Side-chain swaps in a nanobody against a Bradyrhizobium DUF4384 protein

The target was a DUF4384 domain-containing protein from an unclassified Bradyrhizobium, possibly just one domain of it.

Target sequence: MGSTPTALLDLTGASPSNQAELSVEMLPGRTVTIGSLVSFKVTSKKPGYVVLMDVDAAGRLTQIYPNTASLIRTTRSNGNYVKPGSSLIIPLPTDPYTGVRYVVSPPNGQAMIVGILSASPVQILDLPDIPAEILGKPEMVLAYLSKRTSELRIPDQHDQLREAKWSFDAKPYIIQ

Starting nanobody, numbered sequentially along the chain: EVQLVESGGGLVQAGGSLRLSCVASGITLEDNLLAWYRQPPGNERDWVATIFLGLTGYADSVKGRFTVSRDNAKNTLYLQMNSLEPEDTATYYCWDNEYNIWGQGTLVTVSS

Modelled complex:
Amino acid sequence: MGSTPTALLDLTGASPSNQAELSVEMLPGRTVTIGSLVSFKVTSKKPGYVVLMDVDAAGRLTQIYPNTASLIRTTRSNGNYVKPGSSLIIPLPTDPYTGVRYVVSPPNGQAMIVGILSASPVQILDLPDIPAEILGKPEMVLAYLSKRTSELRIPDQHDQLREAKWSFDAKPYIIQ
Amino acid sequence: EVQLVESGGGLVQAGGSLRLSCVASGITLEDNLLAWYRQPPGNERDWVATIFLGLTGYADSVKGRFTVSRDNAKNTLYLQMNSLEPEDTATYYCWDNEYNIWGQGTLVTVSS
């Protein structure tokens, strides 16, 4: 059996990068039932633009924030900006529309919320669904999303596609 | 031109071992999400094992008996199968998620 501790630490440190110390907290907790309302608290030790992704028990990837409702309502590209010393609550308590609320949906089972922080402005990430072969293995799912996200290029202010710096936080949760 | 080619299958007695190989050409396996599947006679293709970036996962039916590994220098994915049972009889396929490509399979027959 090979030497595993050092190789695992290197892979974990390299694949799921979180240098910004992004933290995503699911409220009221990580065991929920279908129909429950949930919200998210996001903090980071570096400034950046937050995207929240949900991976359901079947591996379907959904961007839950920013979403169509939040994008239609804002004319500003920085609605998803977070900086050290403050937190972003999603949805905001002052959001008046039921369409911005997050309601737990089928299927039952293990799901995962993934926070992605970009140092560069970004609103929408085009990422694939999670392969069935890694469902139920949170480390593999995070490594997969990290790899796919790192392959993305983001237009700068001159419409030139650029590599971006990303940080990730993932929280498995159970839908009962 | 992109190909995965499995080898190492054959007839083996229950309790025996085999090592399957999957050699890639036209692509590099290096960072890819790779898996072994098997299709027992007359049945659907079942997931067996996955390797991605040094992380591994196994179906419950093979956990502890099978080991998936990769040799990047040889561009080859392996499946070490120990303590084989007649229920392991199947055609074994390797799969690369990045390119969504399958090998043509190698038959493993485990006799009692």
């Amino acid at each position: 059996m090979g030497s595993t501790p050092t190789a695992l630490l290197d892979l974990t440190g390299a694949s799921p990068s979180n240098q910004a110390e992004l933290s995503v907290e699911m409220l009221p907790g990580r065991t929920v039932t279908i129909g429950s309302l949930v919200s998210f608290k996001v903090t980071s030790k570096k400034p950046g633009y937050v995207v929240l992704m949900d991976v359901d028990a079947a591996g379907r990837l959904t961007q839950i924030y920013p979403n169509t409702a939040s994008l239609i309502r804002t004319t500003r590209s920085n609605g998803n900006y977070v900086k050290p010393g403050s937190s972003l609550i999603i949805p905001l308590p002052t959001d008046p529309y039921t369409g911005v609320r997050y309601v737990v949906s089928p299927p039952n089972g293990q799901a995962m919320i993934v926070g992605i922080l970009s140092a560069s402005p970004v609103q929408i990430l085009d990422l694939p669904d999670i392969p069935a072969e890694i469902l139920g293995k949170p480390e593999m799912v995070l490594a997969y999303l990290s790899k796919r996200t790192s392959e993305l290029r983001i237009p700068d202010q001159h419409d030139q596609l650029r590599e971006a710096k990303w940080s990730f936080d993932a929280k498995p949760y159970i839908i009962q | 031109e992109v190909q995965l080619v499995e080898s190492g299958g054959g007839l083996v007695q229950a309790g025996g071992s085999l090592r399957l190989s999957c050699v890639a050409s036209g692509i590099t396996l290096e960072d890819n999400l790779l898996a072994w599947y098997r299709q027992p006679p007359g049945n659907e293709r079942d997931w067996v094992a996955t390797i991605f970036l040094g992380l591994t996962g196994y179906a419950d039916s093979v956990k502890g008996r099978f080991t998936v590994s990769r040799d990047n220098a040889k561009n080859t994915l392996y499946l070490q199968m120990n303590s084989l049972e007649p229920e392991d009889t199947a055609t074994y396929y390797c799969w690369d998620n990045e390119y969504n490509i399958w090998g043509q399979g190698t038959l493993v027959t485990v006799s009692s």

Every structure and binding outcome here came from prediction, and nothing was measured experimentally.

Mutant 1. Leu53Ile + Thr56Asn ranked far lower than the starting design. Both swaps lay in the binder's CDR2, where Leu53 had only grazed target Ala143 and Thr56 had only grazed target Met140. The mutant could not be placed reliably on the target. Such light contacts did not explain so large a drop, although moving a side-chain branch toward or away from the backbone can alter a loop's shape.

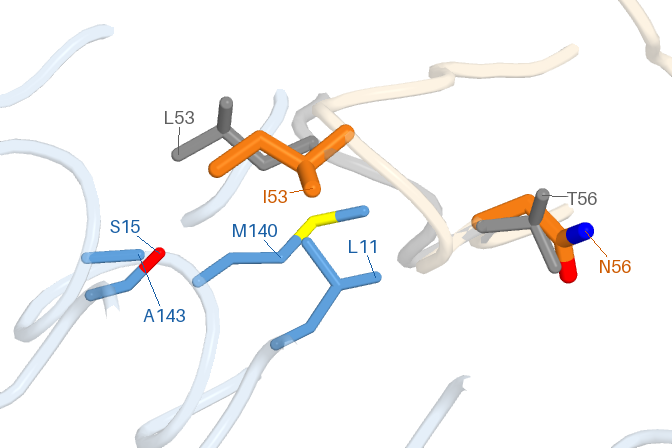
Leu53Ile + Thr56Asn laid onto the earlier pose near target Met140 and Ala143, with old side chains gray, new ones orange and target residues blue. The close-ups each come from a single predicted structure, whose polar contacts are dashed; the description keeps to bonds found in a majority of the models.

Mutant 2. With Thr50Leu, predicted affinity decreased sharply from that of the starting design. Thr50, in CDR2, had rested against target Met140, and no dependable binding mode emerged with leucine in its place. A greasy side chain would normally suit a methionine neighbor, so the extra bulk may have been more than this spot could hold.

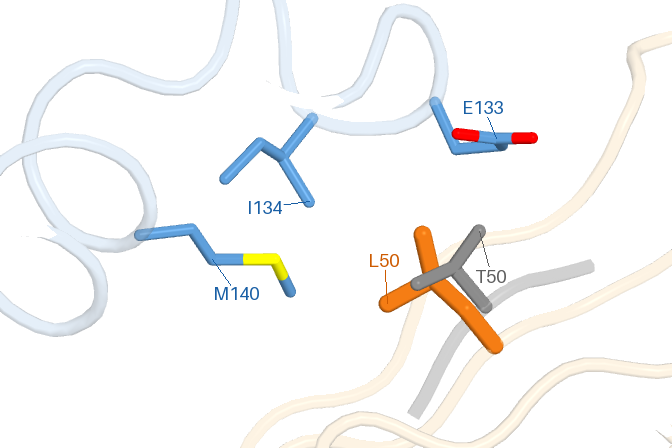
Thr50Leu beside target Glu133, Ile134 and Met140.

Mutant 3. Gly57Lys ranked much worse than the starting design. This CDR2 glycine had brushed target Lys137 and Met140, and the lysine version gave no trustworthy complex. A long, positively charged side chain could have crowded the site or been repelled by Lys137.

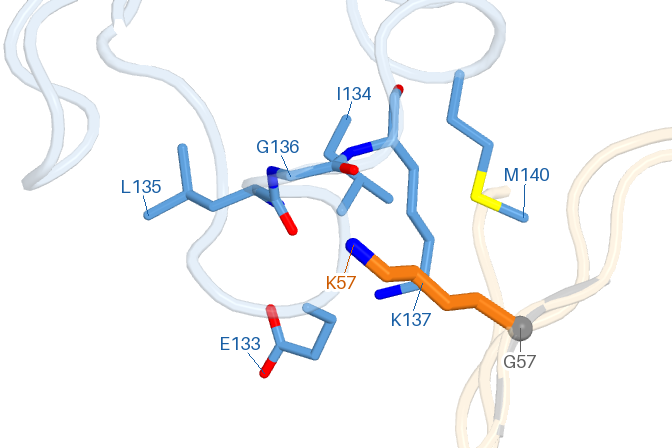
Gly57Lys laid onto the earlier pose, with the target stretch from Glu133 to Lys137 and Met140.

Mutant 4. Leu33Tyr underperformed the starting design in silico by a wide margin. Leu33, in CDR1, had nestled against target Pro131, Ile134 and Tyr144, a largely nonpolar patch spanning a loop and a helix. With tyrosine, the binder's placement became uncertain. The rigid ring and its hydroxyl probably fitted this patch less well than the compact leucine.

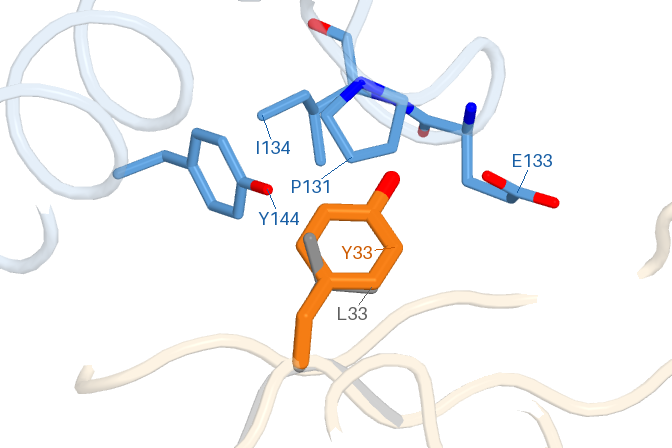
Leu33Tyr laid onto the earlier pose among target Pro131, Glu133, Ile134 and Tyr144.

Mutant 5. Thr50Asp + Leu53Ile + Gly57Asp + Glu98Asp made the modelled interaction far weaker, and the starting design remained the best design so far. In CDR3, Glu98 had formed salt bridges with target Lys147 and Arg148 while lying near the like-charged Glu151. The other three positions had faced target Met140, Ala143 and Lys137. No reliable arrangement was found for the mutant. New acids at 50 and 57 may have been unwelcome near target Glu133, but the four swaps could not be judged separately.

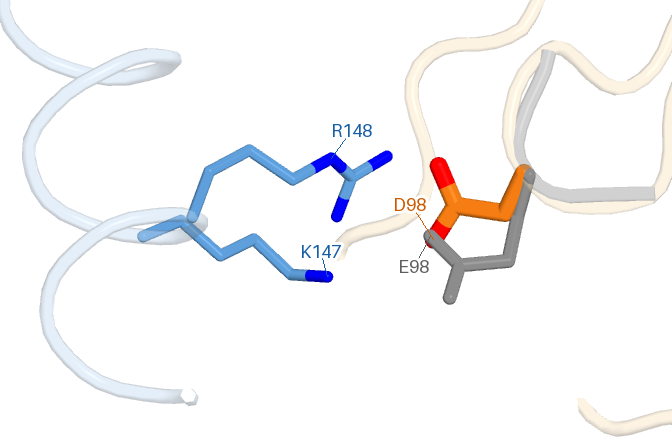
Glu98Asp laid onto the earlier pose, with target Lys147 and Arg148.

Mutant 6. Gly54Asp + Asn97His ranked higher than the starting design and became the best design so far. Position 54, in CDR2, made no lasting target contact with either residue. In CDR3, Asn97 had skimmed target Pro131, Tyr144 and Arg148, whereas His97 sat firmly against Pro131 and Tyr144. Binder Glu98 meanwhile lost its salt bridge to Lys147. A flat imidazole is a plausible partner for proline and tyrosine rings, though an indirect effect of Asp54 could also have contributed.

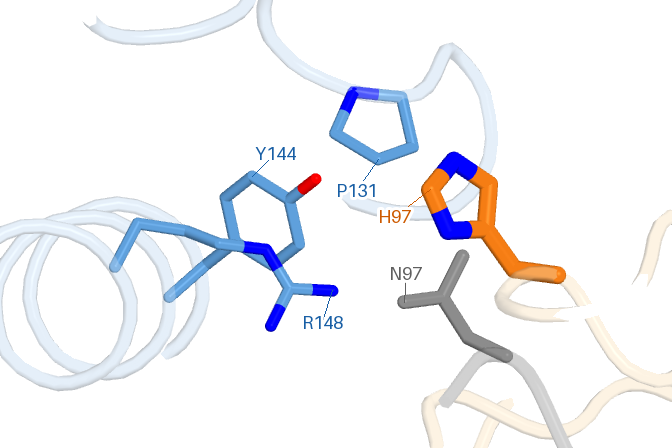
Asn97His with target Pro131, Tyr144 and Arg148.

Mutant 7. Phe52Leu + Leu55Ala ranked far below mutant 6. These CDR2 residues had covered a target helix, Phe52 lying against Ala143, Tyr144 and Lys147, and Leu55 against Glu139 and Met140. The mutant had no well-defined position on the target. Shrinking both side chains at once probably removed too much nonpolar contact with that helix.

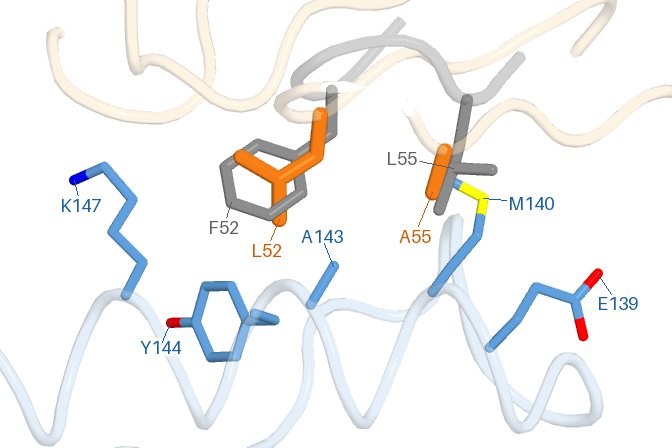
Phe52Leu + Leu55Ala along target Glu139, Met140, Ala143, Tyr144 and Lys147.

Mutant 8. For Leu33Trp + Thr50Val + Phe52Met + Gly57Trp, predicted affinity fell steeply relative to mutant 6, and no convincing complex formed. In mutant 6, Thr50 had touched target Glu133 and Met140 and hydrogen-bonded to the Glu133 backbone, a bond that a valine side chain cannot make. Methionine took away the ring that had covered the helix at 52. The tryptophans added considerable bulk beside the Pro131 patch and near Lys137. Crowding at 33 would agree with mutant 4, but any of the swaps could have mattered.

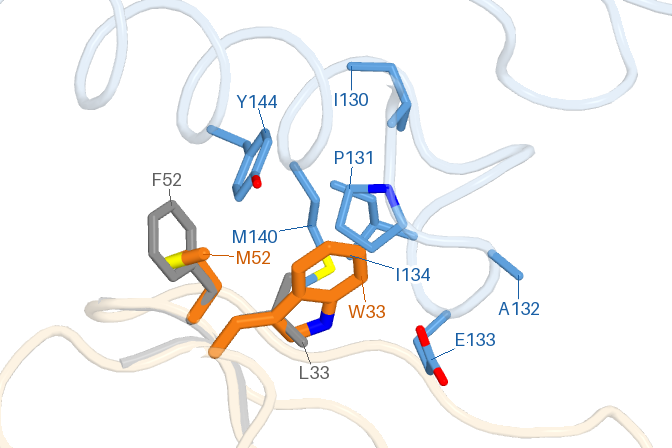
Leu33Trp + Phe52Met laid onto the earlier pose, with target Ile130 through Ile134, Met140 and Tyr144.

Mutant 9. Phe52Ile + Leu55Ser also ranked far worse than mutant 6. Here the contacts could be compared. Ile52 kept target Ala143 and Tyr144 and gained Met140 but lost Lys147, while Ser55 kept Met140 and lost Glu139. Elsewhere, binder Leu53 settled against Ala143, Thr50 lost its hydrogen bond to the Glu133 backbone, and Glu98 came close to the like-charged target Glu151. As in mutant 7, thinner coverage of the helix was a likely cost, perhaps compounded by these polar changes.

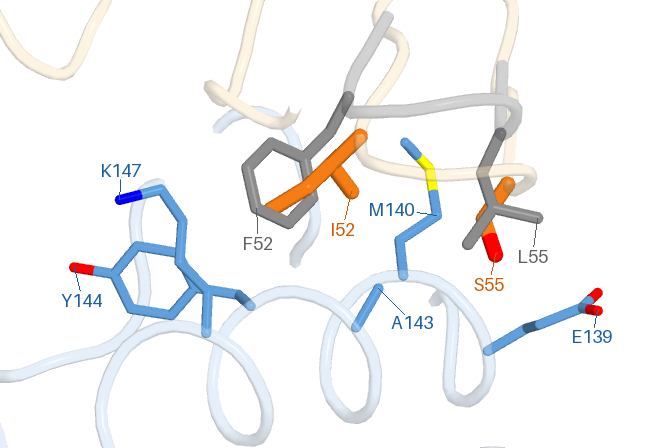
Phe52Ile + Leu55Ser against target Glu139, Met140, Ala143, Tyr144 and Lys147.

Mutant 10. Gly57Asn increased predicted affinity over mutant 6 and was carried forward in the best design so far. Where glycine had made only glancing contact, Asn57 leaned on target Lys137 and Met140 and hydrogen-bonded to the backbone of Glu133. As a lone swap, it could be credited with the gain. A short, neutral amide seemed to suit this spot, reaching the loop backbone without the length or charge of lysine.

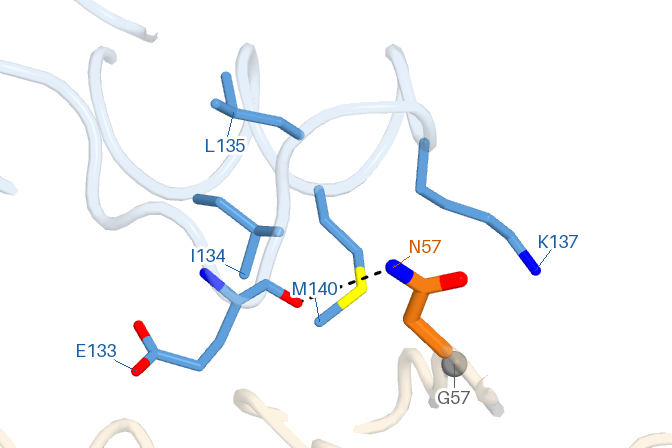
Gly57Asn with target Glu133, Ile134, Leu135, Lys137 and Met140.

Mutant 11. Thr50Ala + Phe52Leu + Leu53Phe + Glu98Asp outperformed mutant 10 in silico and replaced it as the best design so far. Ala50 still touched target Glu133 but gave up Met140 and the backbone hydrogen bond. Leu52 held Ala143 and Tyr144 and released Lys147, which Phe53 picked up along with a firmer contact to Ala143. Asp98 formed a salt bridge with Lys147, whereas Glu98 had been only just reaching Arg148.

No single swap could claim the improvement. Phe52Leu and Glu98Asp had both appeared in much lower-ranked mutants, so their surroundings evidently mattered. Unlike mutant 7, this design kept Leu55 and had a ring at 53, which may have made up for the one removed from 52.

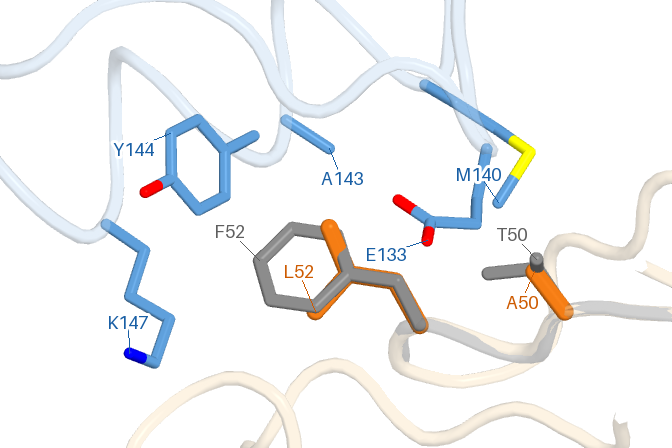
Phe52Leu + Thr50Ala, with the old binder laid onto the new pose near target Glu133, Met140, Ala143, Tyr144 and Lys147.

Mutant 12. His97Asn ranked about level with mutant 11, and the histidine was kept. Contact with target Pro131 and Tyr144 became slight again, and binder Asp98 now lay near the like-charged target Glu151. Neither change had much apparent cost. The histidine's closer fit therefore seemed dispensable in this background, leaving its share of the gain in mutant 6 unsettled.

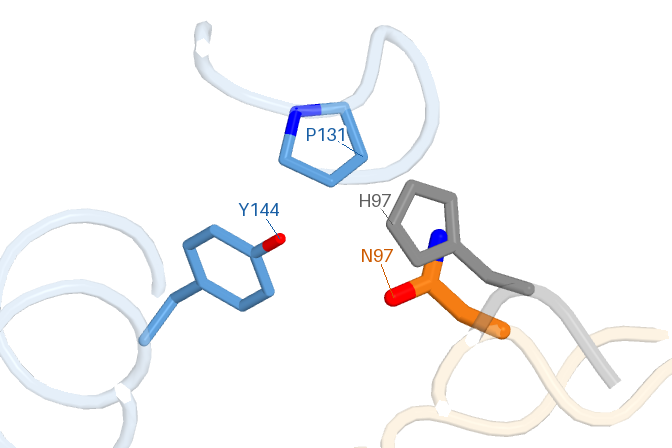
His97Asn beside target Pro131 and Tyr144.

Mutant 13. Asp98Gln left the modelled interaction about as strong as in mutant 11, and the aspartate stayed. The salt bridge to target Lys147 became a hydrogen bond to the same residue. A neutral polar partner apparently served that lysine about as well as an acid, possibly because it also avoided repulsion from target Glu151.

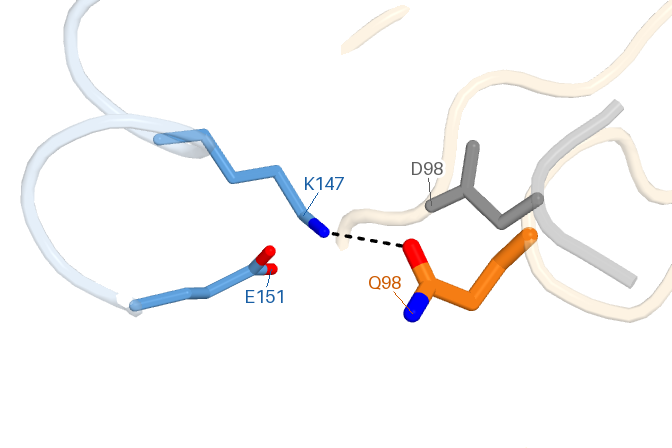
Asp98Gln with target Lys147 and Glu151.

Mutant 14. Ala50Gly + Phe53Leu + Asp54Ser + Asn57Asp ranked far lower than mutant 11, with no credible placement on the target. The swaps removed the methyl group that had touched target Glu133, the ring that had covered Ala143 and Lys147, and the amide at the position bonded to the Glu133 backbone. Aspartate matches asparagine in size but normally cannot donate a side-chain hydrogen bond. Asp54 had no steady contact to lose. Which loss mattered most remained unknown.

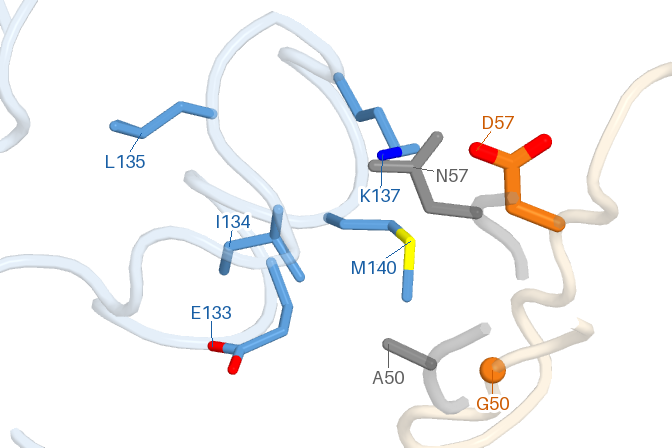
Asn57Asp + Ala50Gly near target Glu133, Ile134, Leu135, Lys137 and Met140.

Mutant 15. With Phe53Trp, predicted affinity was essentially unchanged from mutant 11, and the phenylalanine was retained. Trp53 lay against the same target residues, Ala143 and Lys147, while binder Asn57 lost its contact with Met140. The site appeared to have room for a larger ring without rewarding it.

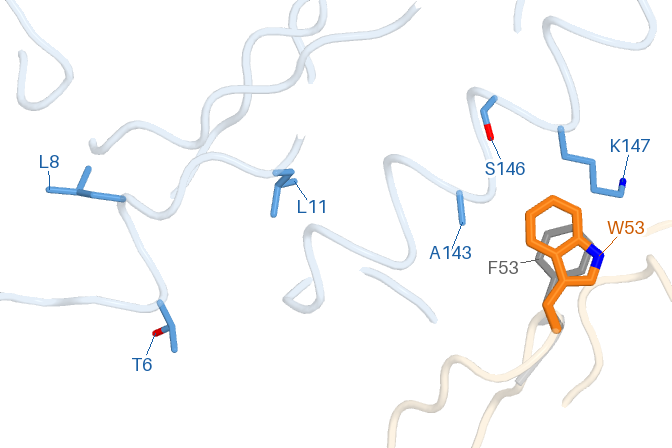
Phe53Trp with target Ala143, Ser146 and Lys147, as well as Thr6, Leu8 and Leu11.

Mutant 11 was the best design overall. It ranked far higher than the start, had a confidently predicted interface, and carried Thr50Ala + Phe52Leu + Leu53Phe + Gly54Asp + Gly57Asn + Asn97His + Glu98Asp.

Final nanobody: EVQLVESGGGLVQAGGSLRLSCVASGITLEDNLLAWYRQPPGNERDWVAAILFDLTNYADSVKGRFTVSRDNAKNTLYLQMNSLEPEDTATYYCWDHDYNIWGQGTLVTVSS

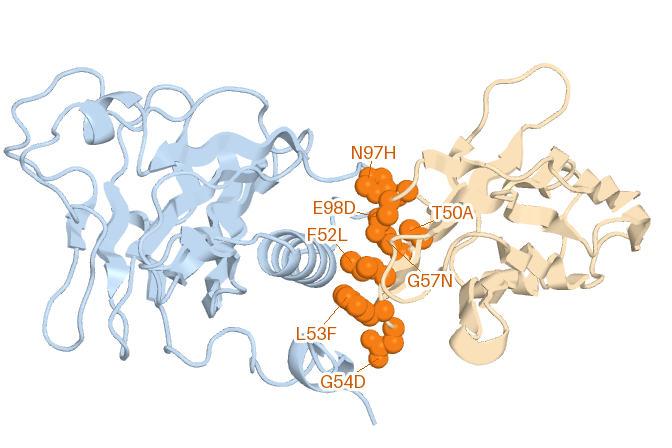
The whole final complex, with the target pale blue, the binder pale orange and the side chains that differ from the start as orange spheres.

The predictions favored a binder that gripped both the target's Pro131 to Lys137 loop and the following helix. On the helix, they favored nonpolar coverage from Leu52, Leu55 and an aromatic residue at 53, either phenylalanine or tryptophan. Target Lys147 was served about equally by aspartate or glutamine at 98. On the loop side, they favored Leu33 against Pro131, Ile134 and Tyr144, a small residue at 50, and Asn57 bonded to the Glu133 backbone. Histidine and asparagine were both acceptable at 97, and Asp54 had no clear contact role. Framework Tyr37 hydrogen-bonded to Glu133, with Trp47 and CDR3 Trp95 also against it, although none of these three was varied.

The predictions argued against tyrosine at 33, leucine at 50 and lysine at 57, each of which ranked far lower on its own. With less certainty, because the swaps came in groups, they also disfavored tryptophan at 33 or 57, aspartate at 50 or 57, and shrinking 52 and 55 together.